The starting design was an 88-residue minibinder that laid two helices against its target, a carrier domain-containing protein from Streptomyces. Every structure and outcome described here is a computed prediction, and none was measured in an experiment.

Target sequence: MSEISDLPMLPTKQELHVWLTQVVADYLGNPPDALDPAKPLAEAGLDSVYALSICGEIEETLDVAVEPTLAWDHPSIDAITDHLHGIISTR

Starting binder sequence: GEEDDEERRERLKRRFRRIARMLVRLFRRLMREAERGDLSSEEIFRFKEILRDIMAKAPQIDDEEIKEIMEDVADDFERKLDRLIAAR

On the binder's first helix, I19, M22 and L26 covered a largely nonpolar stretch of the target that included V49, L52, C55 and P68. Around them, binder R15, R18, R21, R25 and R29 formed salt bridges with the target's acidic D26, E57, E59, E60 and E67. On the second helix, R46 and I50 leaned on target W72, D53 hydrogen-bonded to target S48, I54 met target V49, and K57 paired with target D47. This design was the first baseline, and any design that ranked above the baseline took its place.

The first substitution, K48Y, was predicted to be helpful and was kept. Neither the lysine nor the tyrosine at this second-helix position held a lasting contact with the target, so the contacts do not explain the gain.

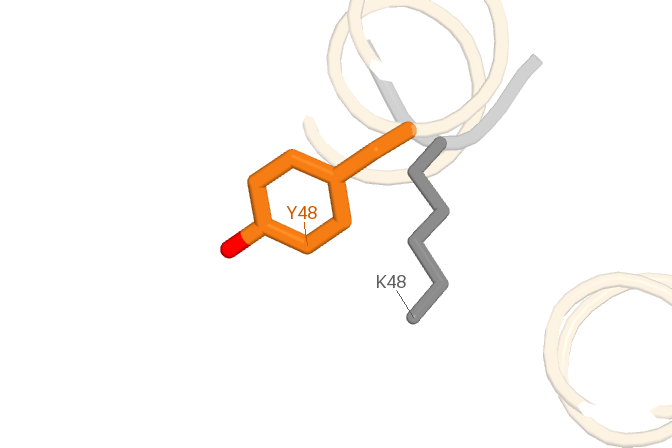
K48Y, with the old side chain gray and the new one orange; target residues, blue in the close-ups, are too distant to appear here. Throughout, dashed lines are the polar contacts of just the one model drawn; only those that persist from model to model count as bonds in the text.

With R18F, the design ranked higher and became the baseline. The arginine had lain along target S53, G56, E57 and E60, forming salt bridges with the glutamates. Phenylalanine covered the same residues without a charge, while binder R14 took up a bridge to target E57 and binder R21 lost its bridge to target E60. Glycine leaves a shallow hollow on a helix, and a flat ring may suit the surface around target G56 better than a flexible chain does.

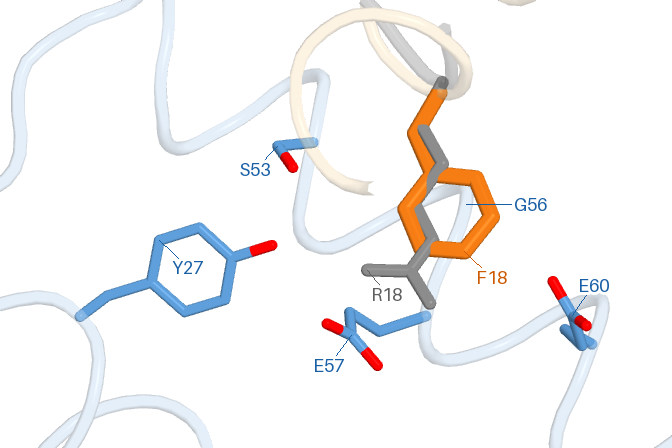
R18F beside target Y27, S53, G56, E57 and E60.

R14K was predicted to be harmless but no improvement, so the arginine stayed. Lysine formed a salt bridge with target E60 where arginine had paired with target E57, apparently an even trade within the same acidic patch.

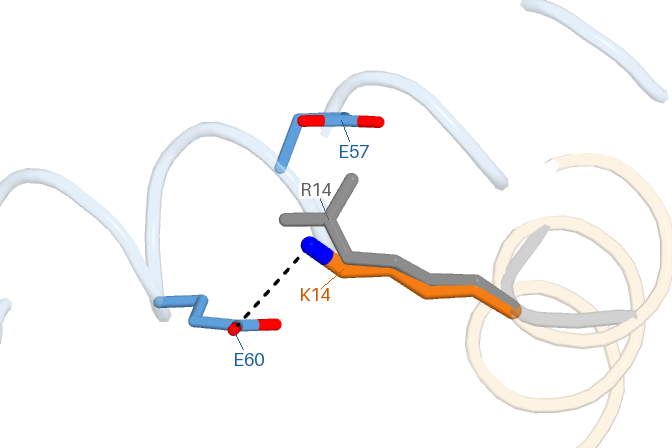
R14K with target E57 and E60.

A design combining R14N, R15M and M22I ranked far lower and was dropped. In the baseline, binder R14 and R15 had paired with target E57 and D26, and binder M22 had rested against target L52, C55 and P68. The variant could not be placed reliably on the target, so its contacts are unknown. Either the lost charges or the branched shape of isoleucine could have mattered, and their effects cannot be separated.

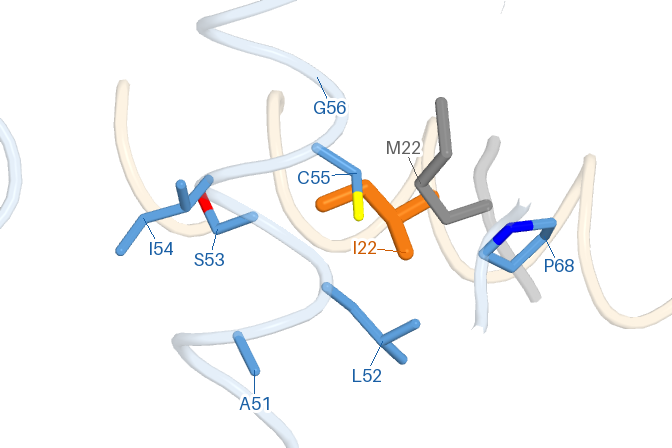
M22I, with the variant laid onto the earlier design's pose, near target L52, C55, G56 and P68.

L23V left the ranking about where it was and was not adopted. The leucine had no persistent target contact here, and the valine only grazed target L52, suggesting that little depended on this side chain's length.

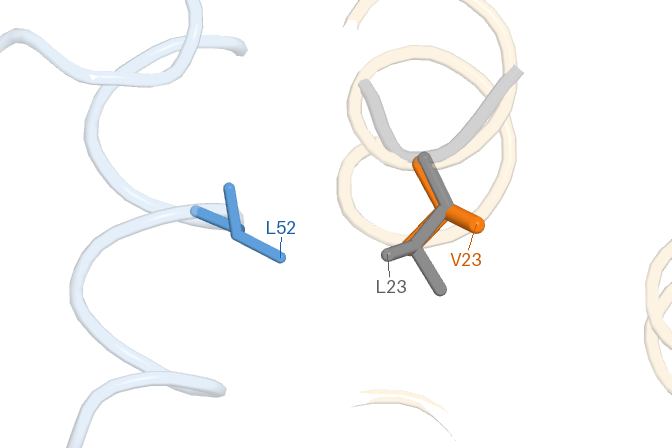
L23V next to target L52.

After R25K, the modelled interaction got stronger, and the lysine joined the baseline. Like the arginine, it bridged to target E59, hydrogen-bonded to the backbone of target V66 and lay against target P68. The differences appeared nearby, where binder R21 gained a hydrogen bond to the backbone of target G56 and binder M22 came into contact with that glycine. The slimmer lysine may have let its neighbours settle more closely.

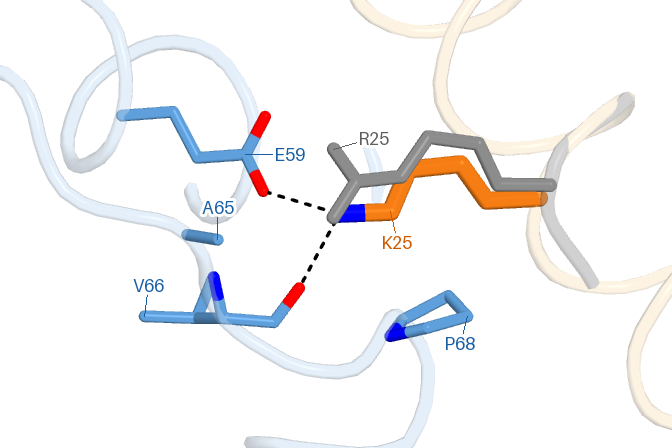
R25K with target E59, A65, V66 and P68.

R46Q was predicted to be harmful and was set aside. The arginine had rested on target W72, whereas glutamine found no regular partner. Arginine's long chain and flat, charged tip both sit well against an aromatic ring, and the shorter, neutral glutamine probably could not replace them.

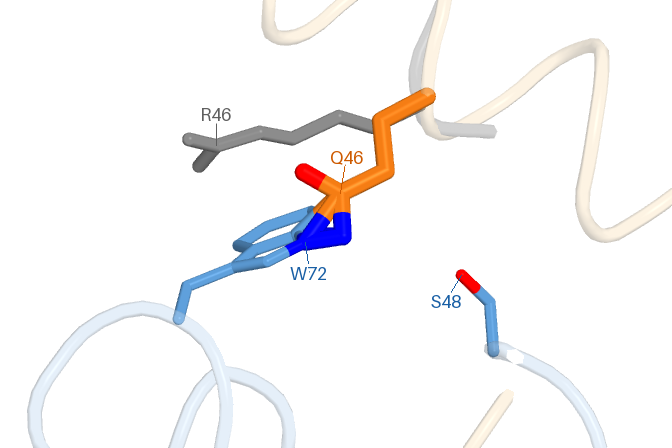
R46Q near target S48 and W72.

The design carrying R11L ranked level with the baseline, which was retained. Binder R11 had touched M1 at the very start of the target chain, and leucine made no consistent contact, so that peripheral touch seems to have been dispensable.

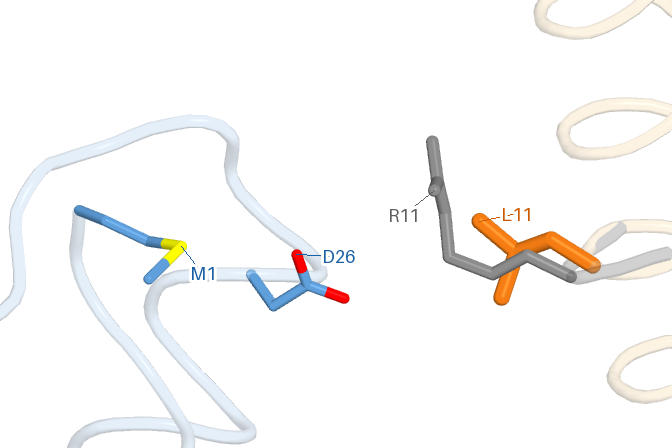
R11L with target M1 and D26.

When F18Y, R46S and K57E were made together, the modelled interaction got much weaker, and none was kept. The tyrosine covered the same target residues as the phenylalanine, although binder R14 lost its bridge to target E57. Serine gave up the contact with target W72. Glutamate lost both the lysine's salt bridge to target D47 and its contact with target V49 and Y50. Reversing a charge beside an aspartate is a plausible cause, as is leaving the tryptophan, given R46Q, but this design did not isolate either.

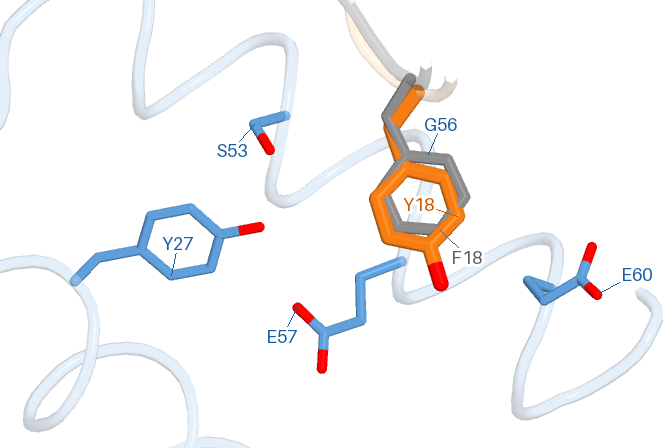
F18Y beside target Y27, S53, G56, E57 and E60.

D38E, I50V and I54L together ranked higher, and all three entered the baseline. Binder position 38 lay in a loop and had no regular target partner before or after. Binder V50 still met target L52 and W72, and binder L54 still met target V49. Elsewhere, binder D53 gained hydrogen bonding to target S48, while binder R29 lost a hydrogen bond to target T69. The reshaped nonpolar side chains may have seated the second helix better, though no single substitution can take the credit.

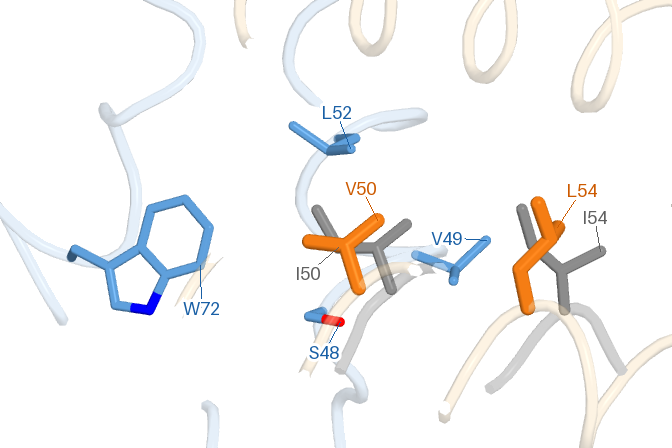
I50V and I54L with target S48, V49, L52 and W72.

F18M ranked lower, so the phenylalanine remained. Methionine reached target G56, E57 and E60 but no longer S53, and the backbone hydrogen bond between binder R15 and target S53 also disappeared. Since methionine is nonpolar too, this suggests that the ring's breadth and rigidity mattered beyond its hydrophobicity.

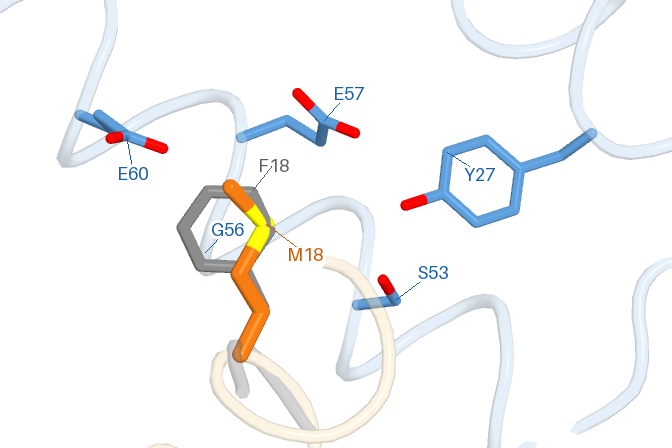
F18M among target Y27, S53, G56, E57 and E60.

D4E was predicted to be harmless, with no gain to carry forward. It preserved the negative charge near the start of the first helix, where neither side chain engaged the target in a sustained way.

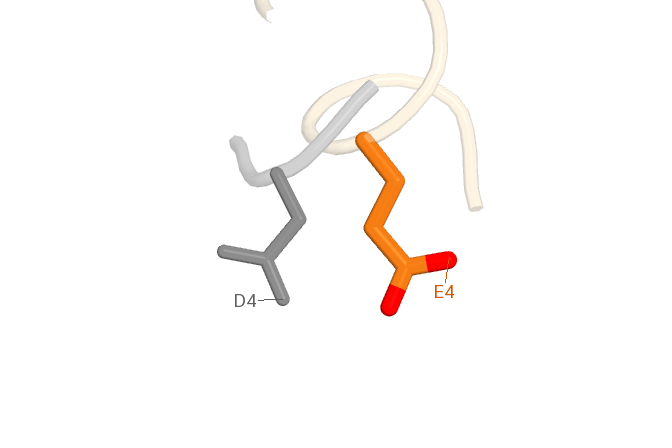
D4E, with no target residue near enough to be drawn.

With I19T, M22G and D53Q, the design ranked far lower and was discarded. Binder I19 had contacted target V49 and S53; threonine kept only the serine and hydrogen-bonded to target Y27 and E57. Binder M22 had covered target L52, C55 and E59, whereas glycine merely skimmed the surface. Binder Q53 still hydrogen-bonded to target S48 and touched target V49, but lost the bond to the serine's backbone. The whole binder shifted, gaining contacts around target D26 while binder R14 left target E57 and binder F18 left target S53. Stripping nonpolar bulk from the centre probably unseated it, and glycine may also have loosened the helix, but the individual effects are unresolved.

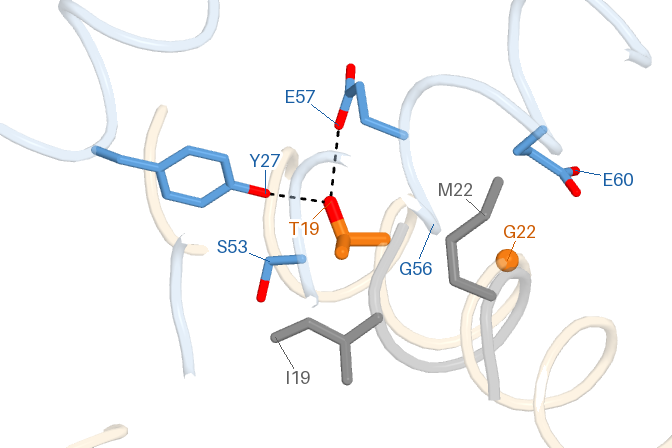
M22G and I19T, with the old binder laid onto the new pose, near target Y27, S53, G56, E57 and E60.

P59A made no appreciable difference to the ranking and was not retained. Alanine usually suits a helix better than proline, but neither held a target contact from this second-helix position. A new contact between binder R15 and target Y50 brought no evident benefit.

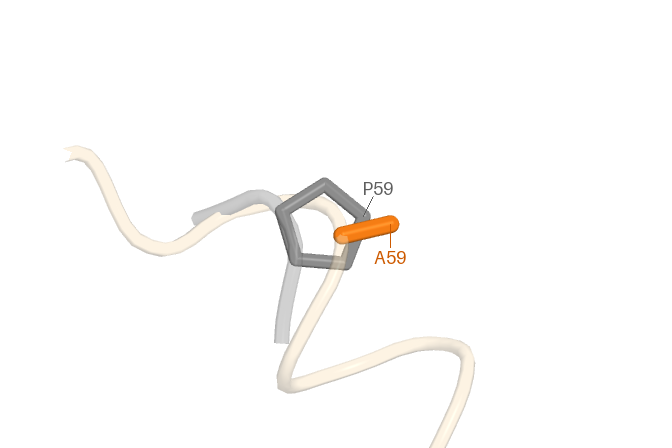
P59A, with no target residue within drawing distance.

The combination of R15K, I19K and R29Y was predicted to be very harmful, and the baseline stood. Binder R15 had engaged target D26, Y27 and S53, binder I19 had sat against target V49 and S53, and binder R29 had bridged to target E67. No dependable arrangement of the complex emerged for the variant. Burying a lysine beside target V49 could be costly, as could giving up the arginines' interactions, but the blame cannot be assigned.

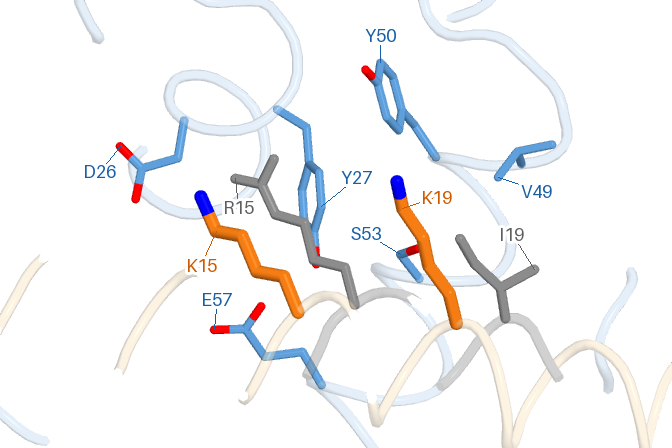
R15K and I19K with target D26, Y27, V49, Y50, S53 and E57.

R11I left the modelled interaction essentially unchanged and was not taken up. A glancing contact with target D26 gave way to one with target M1, and binder V50 lost touch with target L52. As with R11L, position 11 appeared to contribute little.

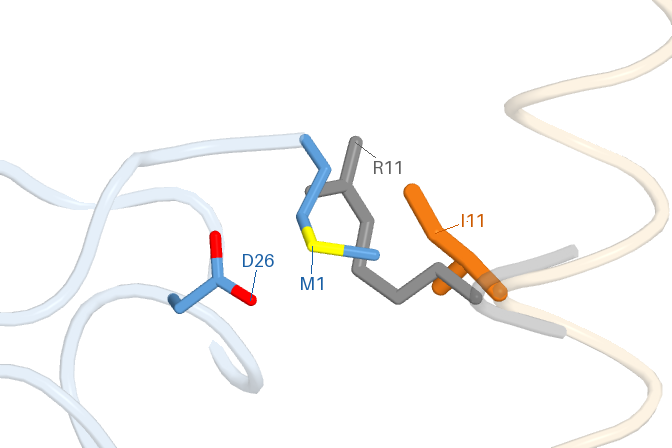
R11I near target M1 and D26.

L23V, tried again on the newer baseline, ranked about the same, and the leucine stayed. By now binder L23 rested against target L52, which valine only brushed. Added contacts from binder R15 to target Y50, and from binder V50 to target S48 and V49, may have offset that small loss.

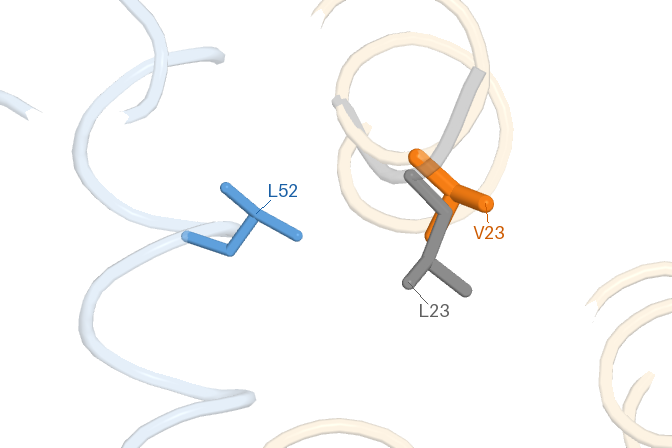
L23V beside target L52.

With R11K, E49A and D53P, the modelled interaction got weaker, and the design was rejected. Binder K11 gained a salt bridge to target D26, and binder position 49 stayed at the fringe of target S48. The proline touched target V49 but lost the aspartate's hydrogen bonding to target S48. That loss, or proline's tendency to distort a helix, is a reasonable explanation, although D53P was not tested alone.

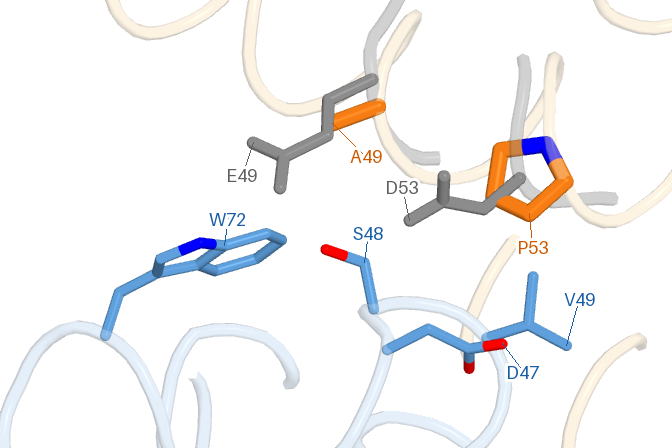
D53P and E49A with target D47, S48, V49 and W72.

The best design overall carried R18F, R25K, D38E, K48Y, I50V and I54L. It ranked far higher than the starting design, and its interface was predicted with confidence.

Final binder sequence: GEEDDEERRERLKRRFRFIARMLVKLFRRLMREAERGELSSEEIFRFYEVLRDLMAKAPQIDDEEIKEIMEDVADDFERKLDRLIAAR

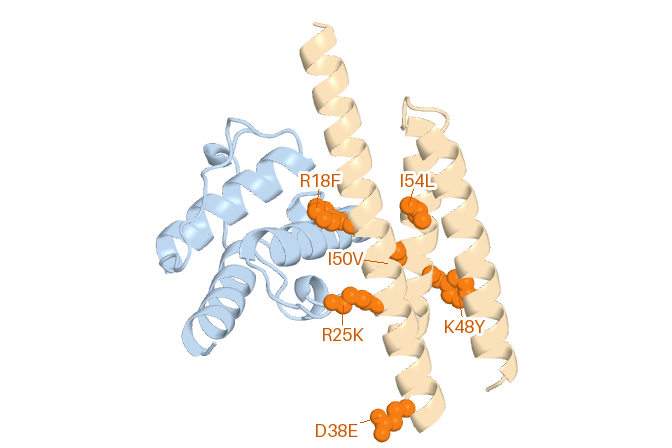
The whole final complex, with the target pale blue, the binder pale orange and the side chains that differ from the start as orange spheres.

Against this target, the predictions favor a nonpolar centre bordered by positive charges. On the binder's first helix, that means phenylalanine at 18 over target G56, with hydrophobic side chains at 19, 22 and 26 covering target V49, L52, C55 and P68. Basic residues at binder positions 14, 15, 21, 25 and 29 meet the surrounding target acids, with lysine preferred at 25 and either lysine or arginine serving at 14. On the second helix, the favored arrangement has R46 against target W72, nonpolar V50 and L54 over target L52 and V49, D53 hydrogen-bonding to target S48, and K57 paired with target D47. Tyrosine at binder position 48 was also favored, for no visible reason, while the substitutions tried at 4, 11, 23 and 59 mattered little.

The clearest things to avoid in the binder are methionine in place of the ring at 18 and glutamine in place of the arginine at 46, each predicted to be harmful alone. With less certainty, because the evidence came from combined substitutions, the predictions also argue against removing or reversing the bordering positive charges, making 19 polar or charged, shrinking 22, and putting proline at 53.